An antibody Fv against the acyl carrier protein of Xanthocytophaga

Target, the Xanthocytophaga acyl carrier protein: MNIINEKLRHILIDFEIDDRLIPDEALFSDDLGIPYRKIIKLSKRIEKGFSVKAPVSPQHNWNSIADIRNYLYTHIHYSESDC

Starting Fv, numbered sequentially along each chain: VH: QVQLTESGPGLVAPSQSLSITCTVSGFSLTTNAVHWVRQPPGKGLEWLVVIIGPDSAFYNSALKSRLSISKDNSKSQVFLKMNSLQTDDTAMYYCARLAGDVYWGQGTTLTVSS VL: DIELTQSPATLSVTPGDSVSLSCRASQSVEDDLHWYQQKSHESPRLLIKYADELESGIPSRFSGSGSGTDFTLSINSVETEDFGMYFCQQGETLPRTFGGGTKLEIK

A model of the two together, with the target as the first chain:
């Protein structure tokens, strides 16, 4: 839990996003004005950093911090020994 | 419209500290990062620091021990401090927005001389 | 830190010539490479963003190409207002870094 959130925060900082200041539900494009090319780069960085693959369905795209955090929670088996 | 304006002391003696201010308009410092970049006379651009949030800053590692950055969101101001100035810190100092749309201030000159 | 190496350091041309400026990154920056023009006593001016996107208001004689580590800024038919310094900048990781610049000067 803390490990996932800590790692996500370090990745977001490279994209000039502080998840403590930005609501998780804020949309990268519509609310934050982040260019589409940057959103794609962020997705790739998340995939690499967590060894996951971003959803390929339009209904499950990563459009917000909430989308990414919820996906990581669901797809990464987190244990207390990994803290 | 988006605007960034630097202000600073102009001339300082070696071993003193620099304090320069970037005043911004047309965007919020709460959601937008501000960068500092310097350029010695006749030389290239050197990135110094970005401030993303009140406690979120990332520094040029070569200068980290001498730099600090802060901001006041209500005044729309970013503050850069550099300690232990030397003559090779003489440069034009810019504040800038470098993500999404790009905006640079006009720069403020710092001369470090006896 | 990602080092950006620009070449040549100086490029002497006659107006009307077409030129290419090179920027090489020490590790992949994917397409997060941006080109600036800087004239004497002015702030940098963004020309090309994300390797190949022309910034609004920039003449179409400017273009960019490349990805990963090797990038090119091209100017078709250089005009007298184009003389000055050109810098590349990467936005892939912190710290952001700039190339050392290419001076475009009249022959």
């Amino acid at each position: 839990m803390n490990i996932i959130n800590e790692k996500l925060r370090h990745i977001l900082i490279d994209f000039e996003i502080d998840d403590r200041l930005i609501p998780d539900e804020a949309l990268f494009s519509d609310d934050l004005g982040i260019p589409y090319r940057k959103i794609i780069k962020l997705s790739k960085r998340i995939e690499k950093g967590f060894s996951v693959k971003a959803p390929v369905s339009p209904q499950h795209n990563w459009n917000s911090i909430a989308d990414i955090r919820n996906y990581l929670y669901t797809h990464i088996h987190y244990s207390e020994s990994d803290c | 419209q988006v605007q960034l304006t630097e202000s600073g002391p102009g001339l300082v003696a070696p071993s003193q500290s620099l304090s320069i201010t970037c005043t911004v308009s047309g965007f919020s410092l709460t959601t937008n990062a501000v960068h500092w970049v310097r350029q010695p006379p006749g030389k290239g651009l050197e990135w110094l620091v970005v401030i993303i949030g009140p406690d979120s800053a990332f520094y040029n590692s070569a200068l980290k021990s001498r730099l600090s950055i802060s901001k006041d969101n209500s005044k729309s101001q970013v503050f850069l401090k550099m300690n232990s100035l030397q003559t090779d810190d003489t440069a034009m100092y810019y504040c800038a927005r470098l993500a999404g749309d790009v905006y640079w201030g006009q720069g403020t000159t710092l001369t470090v001389s006896s | 830190d990602i080092e950006l190496t620009q070449s040549p350091a100086t490029l002497s041309v006659t107006p009307g010539d077409s030129v290419s400026l090179s920027c090489r990154a020490s590790q992949s920056v994917e397409d997060d490479l941006h080109w600036y023009q800087q004239k004497s006593h002015e702030s940098p001016r963004l020309l090309i963003k994300y390797a190949d996107e022309l910034e609004s208001g920039i003449p179409s004689r400017f273009s960019g190409s490349g990805s990963g580590t090797d990038f090119t800024l091209s100017i078709n038919s250089v005009e007298t207002e184009d003389f000055g310094m050109y810098f590349c900048q990467q936005g892939e990781t912190l710290p952001r870094t700039f190339g050392g610049g290419t001076k475009l000067e009249i022959k």

All structures and binding effects described here were predicted by computation, not measured in a laboratory.

Variant 1. Heavy-chain His35Arg appeared to have no effect on predicted binding. In CDR-H1, the histidine had hydrogen-bonded to target Glu16, and arginine turned that contact into a salt bridge. Some packing was gained elsewhere, but light-chain Tyr50 came away from target Lys38 and light-chain Glu92 lost a backbone hydrogen bond to target Arg45. These changes may have cancelled out, and the starting design remained the incumbent.

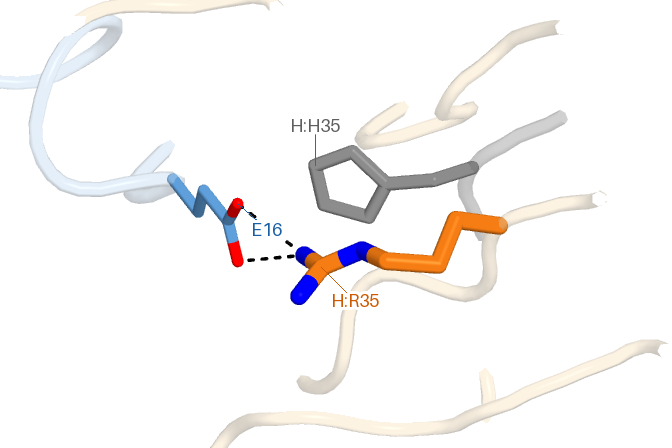
Heavy-chain His35Arg beside target Glu16, with the old side chain in gray, the new one in orange and the target in blue. Throughout, dashed lines are the polar contacts of just the one model drawn; a bond that most other predictions lack is treated as absent in the text.

Variant 2. The computed binding call for light-chain Tyr50Trp was no change. Like tyrosine, tryptophan at this CDR-L2 position lay against target Arg37 and Lys38 and made a backbone hydrogen bond to Arg37. The larger ring also reached target Lys41, without evident benefit, so tyrosine stayed.

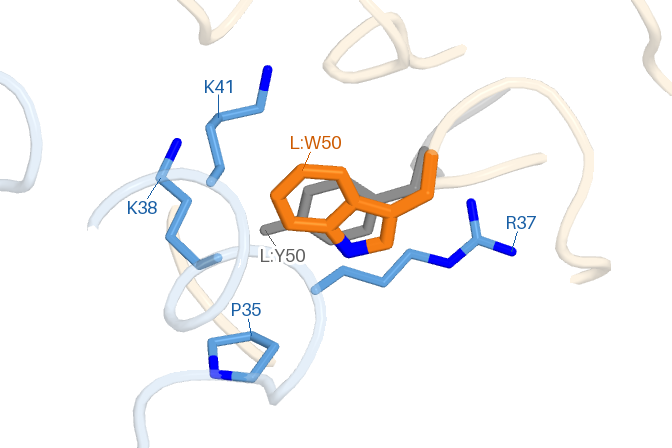
Light-chain Tyr50Trp with target Pro35, Arg37, Lys38 and Lys41.

Variant 3. Per the model, heavy-chain Pro54Leu probably enhanced recognition of the target. Proline in CDR-H2 had touched only target Leu21, whereas leucine also rested against target Arg20 and made a backbone hydrogen bond to target Asp18. Heavy-chain Thr30 settled onto target Leu21, and heavy-chain Ser56 and Phe58 onto target Ile13, although Ser56 gave up its hydrogen bond to Asp18. A longer nonpolar side chain and a backbone freed from the proline ring plausibly fitted this target loop better. The variant became the incumbent.

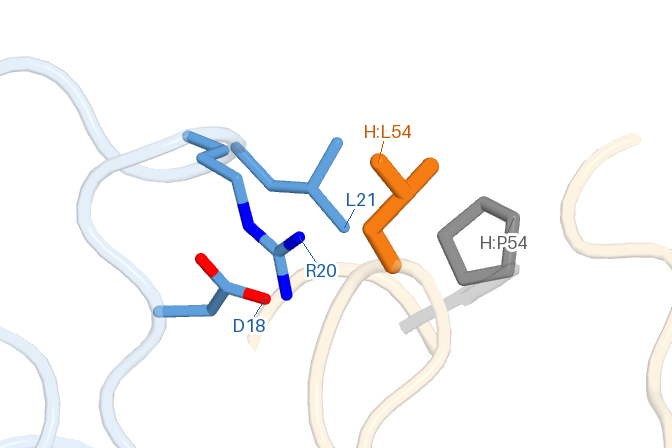
Heavy-chain Pro54Leu with target Asp18, Arg20 and Leu21.

Variant 4. When light-chain Val29Arg was assessed, the binder underperformed the incumbent in the prediction. Both side chains at this CDR-L1 position only grazed target Lys41, but salt bridges were lost between light-chain Asp32 and target Lys38 and between light-chain Glu92 and target Lys41. A positive charge among these acidic binder residues may have disturbed their pairing with the basic target helix. Valine was retained.

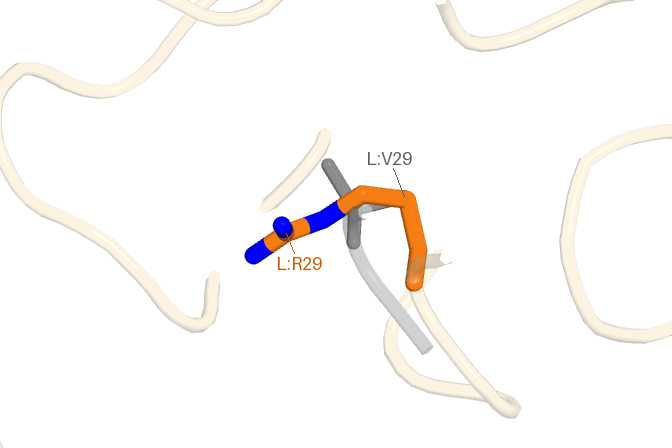
Light-chain Val29Arg, with no target residue near enough to be drawn.

Variant 5. Given heavy-chain Ala33Lys, the variant was expected to fall short of the incumbent in binding. Lysine in CDR-H1 leaned on target Glu16 as alanine had, forming no salt bridge despite the opposite charges. Contacts appeared elsewhere with target Asp14 and Asp18, but heavy-chain Leu54 lost its hold on target Asp18 and Arg20, and heavy-chain Thr30 left target Leu21. The long side chain probably shifted the pose, and the swap was dropped.

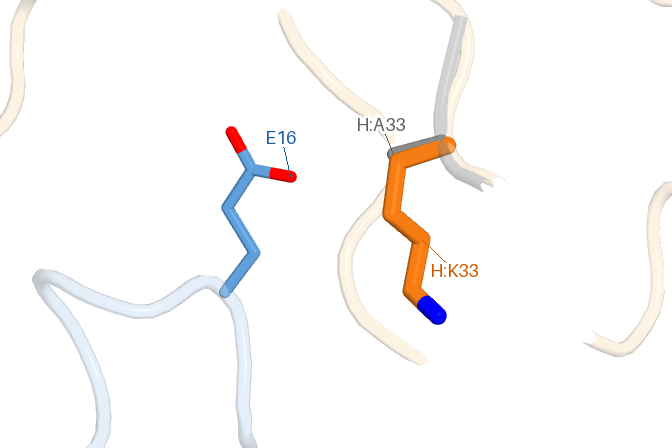
Heavy-chain Ala33Lys beside target Glu16, with the old binder laid onto the new pose.

Variant 6. With light-chain Tyr50His, the modelled binder appeared to bind less tightly. In the incumbent, tyrosine covered target Pro35 and Arg37 and made a backbone hydrogen bond to Arg37; histidine kept only the packing against Arg37. Light-chain Asp32 also switched its salt bridge from target Lys38 to Lys41. Since tryptophan had been tolerated, the position seemed to need a large aromatic ring, and tyrosine was kept.

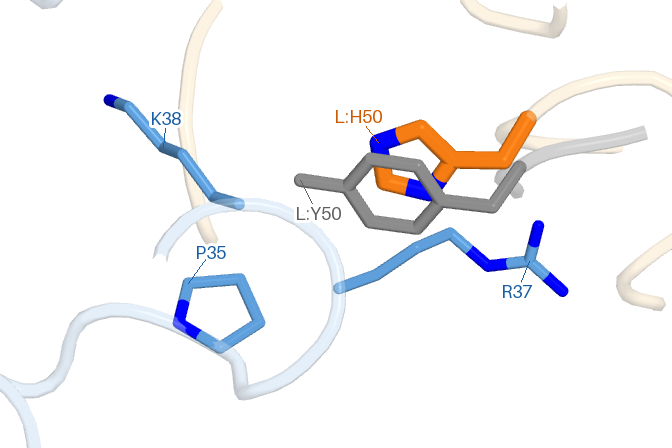
Light-chain Tyr50His with target Pro35, Arg37 and Lys38.

Variant 7. Heavy-chain Ile52Lys appeared to impair predicted binding severely. Isoleucine in CDR-H2 had sat against target Ile13 and Glu16. The lysine variant could not be placed reliably on the target, so its contacts could not be read. Burying a charge beside nonpolar Ile13 was one possible cause. The incumbent stood.

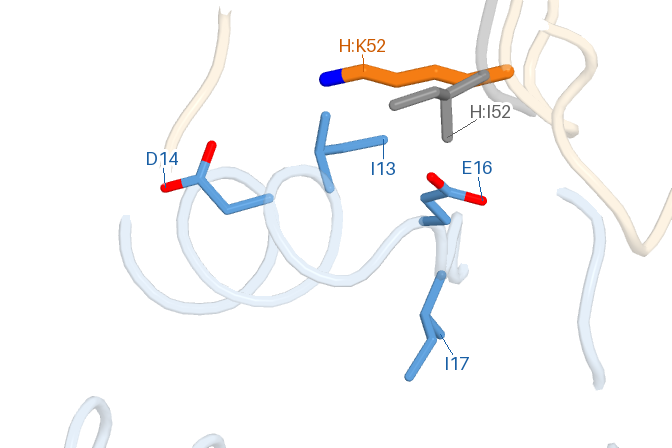
Heavy-chain Ile52Lys laid onto the earlier design's pose, with target Ile13, Asp14, Glu16 and Ile17.

Variant 8. The computed binding call for light-chain Leu94Phe was a gain. Leucine in CDR-L3 had only brushed target Ile13 and Asp14, whereas phenylalanine packed against Asp14. No other contacts changed, which suggested that the broad ring filled space left open beside this helix. The swap joined heavy-chain Leu54 in the incumbent.

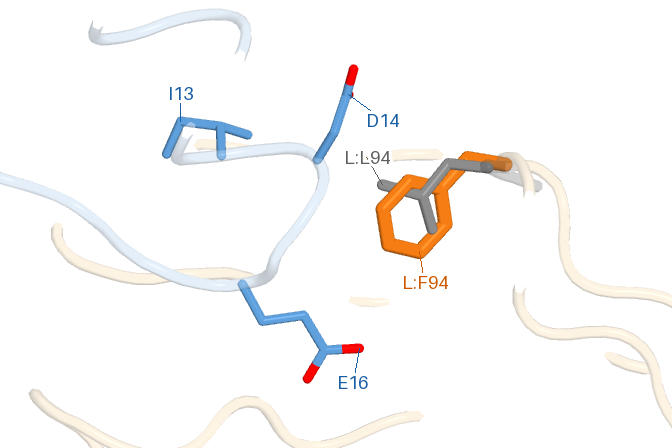
Light-chain Leu94Phe with target Ile13, Asp14 and Glu16.

Variant 9. Per the model, heavy-chain Thr30Asp probably left recognition intact. Aspartate in CDR-H1 met target Leu21 as threonine had, and the only loss was the packing of light-chain Glu53 against target Arg37. The new charge found no partner, and the swap was not carried forward.

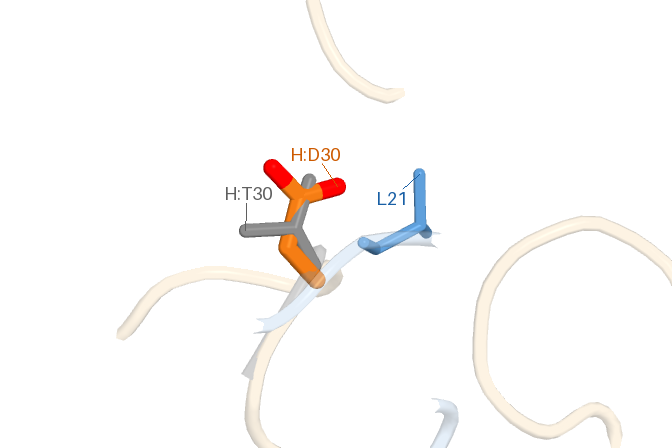
Heavy-chain Thr30Asp beside target Leu21.

Variant 10. On assessment of light-chain Asp32Tyr, the binder was predicted to underperform the incumbent by a wide margin. Aspartate in CDR-L1 had formed a salt bridge with target Lys38. Tyrosine instead lay against target Phe15 and Lys41 and hydrogen-bonded to the Lys41 backbone. The light chain also lost the salt bridges from Glu30 to target Lys41 and from Asp52 to target Arg37, along with the backbone hydrogen bond from Tyr50 to Arg37. The new packing apparently could not replace this charge network, so aspartate stayed.

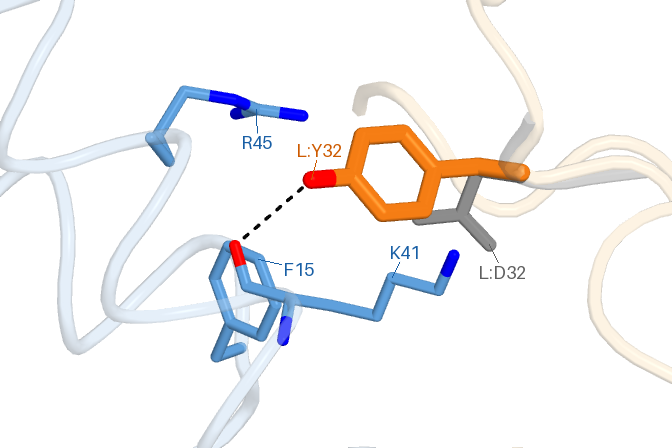
Light-chain Asp32Tyr with target Phe15, Lys41 and Arg45, the old binder laid onto the new pose.

Variant 11. Given light-chain Arg96Tyr, the variant was expected to equal the incumbent in binding. Arginine in CDR-L3 had formed a salt bridge with target Glu16 while sitting close to the like charge of target Lys38. Tyrosine scarcely reached either. Removing an attraction and a repulsion together may have balanced out, and arginine was retained.

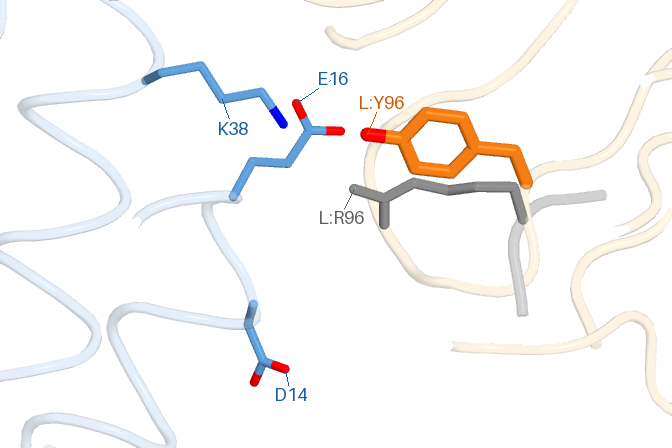
Light-chain Arg96Tyr with target Asp14, Glu16 and Lys38.

Variant 12. With heavy-chain Ser56Thr, the modelled binder appeared to bind just as tightly. Both residues at this CDR-H2 position touched target Ile13 and hydrogen-bonded to target Arg20. Threonine preserved the hydroxyl, and its extra methyl group brought no new contact. The incumbent was unchanged.

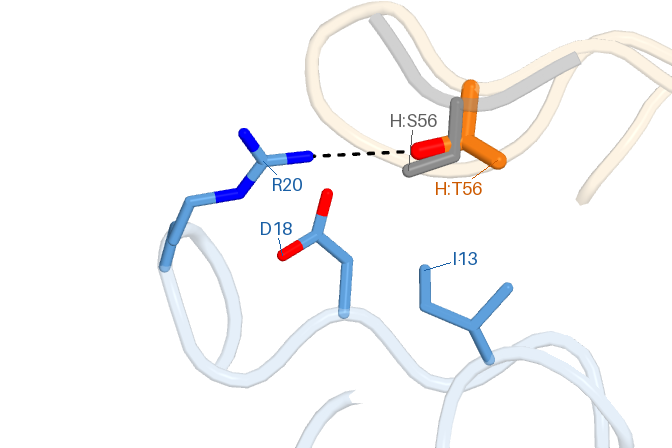
Heavy-chain Ser56Thr with target Ile13, Asp18 and Arg20.

Variant 13. Heavy-chain Ala99Leu appeared to improve predicted binding. Alanine in CDR-H3 had hardly reached target Glu16, while leucine nestled against target Glu16, Pro35 and Lys38. Light-chain Tyr50 also gained packing against Lys38. Leucine likely filled a gap lined by the proline ring and the hydrocarbon portions of the charged side chains. This variant became the incumbent.

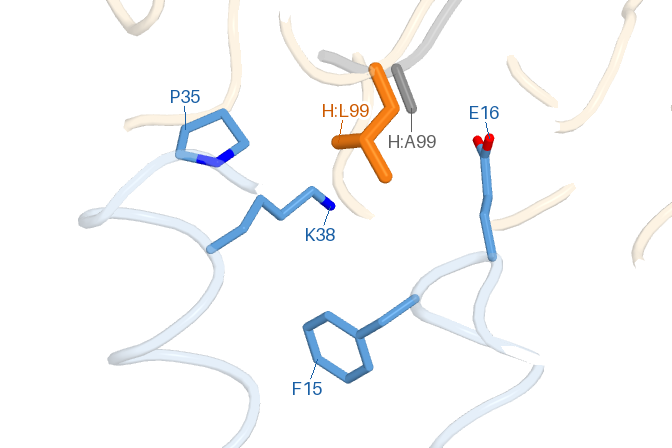
Heavy-chain Ala99Leu with target Phe15, Glu16, Pro35 and Lys38.

Variant 14. The computed binding call for heavy-chain Ile52Met was a large loss. Methionine still contacted target Ile13 and Glu16, but heavy-chain Ser56 lifted off Ile13 and heavy-chain Leu99 off target Pro35. The light chain even gained salt bridges to target Lys41 and Arg45, so the contacts did not explain the size of the drop. As lysine had also fared badly, the compact, branched shape of isoleucine may have mattered beyond its nonpolar character. Isoleucine was kept.

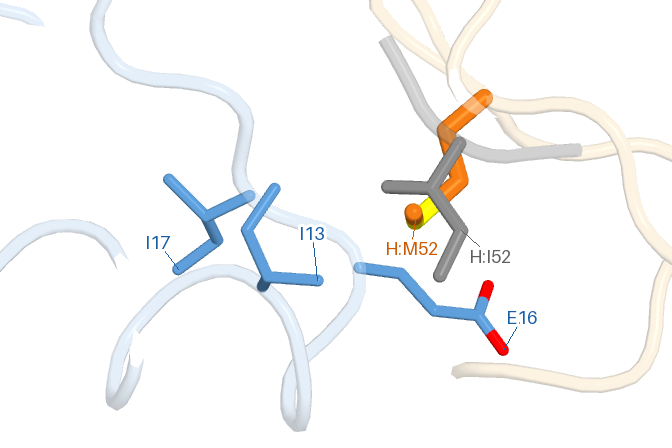
Heavy-chain Ile52Met with target Ile13, Glu16 and Ile17.

Variant 15. Per the model, heavy-chain Thr30Val probably left recognition unchanged. Valine kept the contact with target Leu21, and neighbouring heavy-chain Thr31 picked up target Ile22. With threonine, aspartate and valine performing alike, the position seemed indifferent to polarity among side chains of similar size. The swap was not adopted.

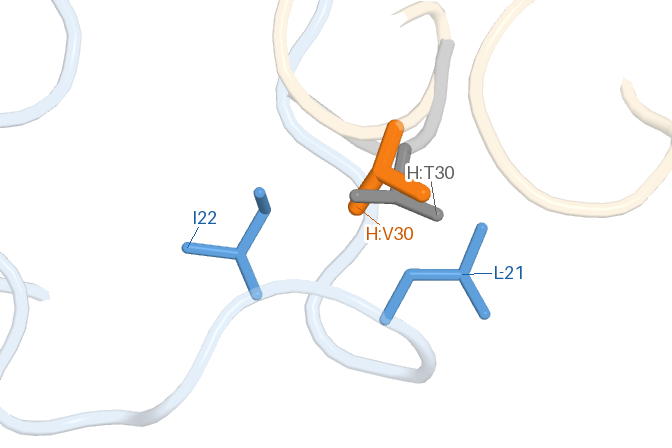
Heavy-chain Thr30Val with target Leu21 and Ile22.

The best design carried heavy-chain Pro54Leu and Ala99Leu and light-chain Leu94Phe. It was predicted to bind far better than the starting Fv, and its interface was modelled with confidence.

Final Fv: VH: QVQLTESGPGLVAPSQSLSITCTVSGFSLTTNAVHWVRQPPGKGLEWLVVIIGLDSAFYNSALKSRLSISKDNSKSQVFLKMNSLQTDDTAMYYCARLLGDVYWGQGTTLTVSS VL: DIELTQSPATLSVTPGDSVSLSCRASQSVEDDLHWYQQKSHESPRLLIKYADELESGIPSRFSGSGSGTDFTLSINSVETEDFGMYFCQQGETFPRTFGGGTKLEIK

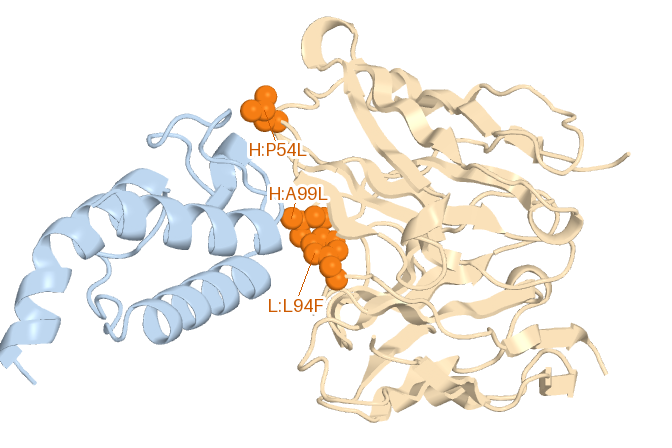
The whole final complex, with the target in pale blue, the binder in pale orange and the side chains that differ from the start as orange spheres.

The predictions favored an acidic light-chain surface facing target Arg37, Lys38 and Lys41, supplied by Glu30, Asp31, Asp32, Asp52, Glu53 and Glu92. The salt bridge from light-chain Asp32 to target Lys38 seemed especially important, since each variant seen to lose it fared worse, though always alongside other changes. Against the same helix, light-chain position 50 was best served by tyrosine or tryptophan.

They also favored larger nonpolar side chains where contact had been sparse: leucine at heavy-chain 54 against target Arg20 and Leu21, leucine at heavy-chain 99 against target Glu16, Pro35 and Lys38, and phenylalanine at light-chain 94 against target Asp14. Around target Ile13 and Glu16, they preferred the original branched heavy-chain Ile52 and small heavy-chain Ala33. Heavy-chain positions 30, 35 and 56 and light-chain position 96 tolerated the swaps tried, without gain.

No added positive charge improved predicted binding, even beside target Glu16. The changes to avoid were arginine at light-chain 29, lysine at heavy-chain 33, a long unbranched side chain at heavy-chain 52, histidine at light-chain 50, and an aromatic ring in place of light-chain Asp32.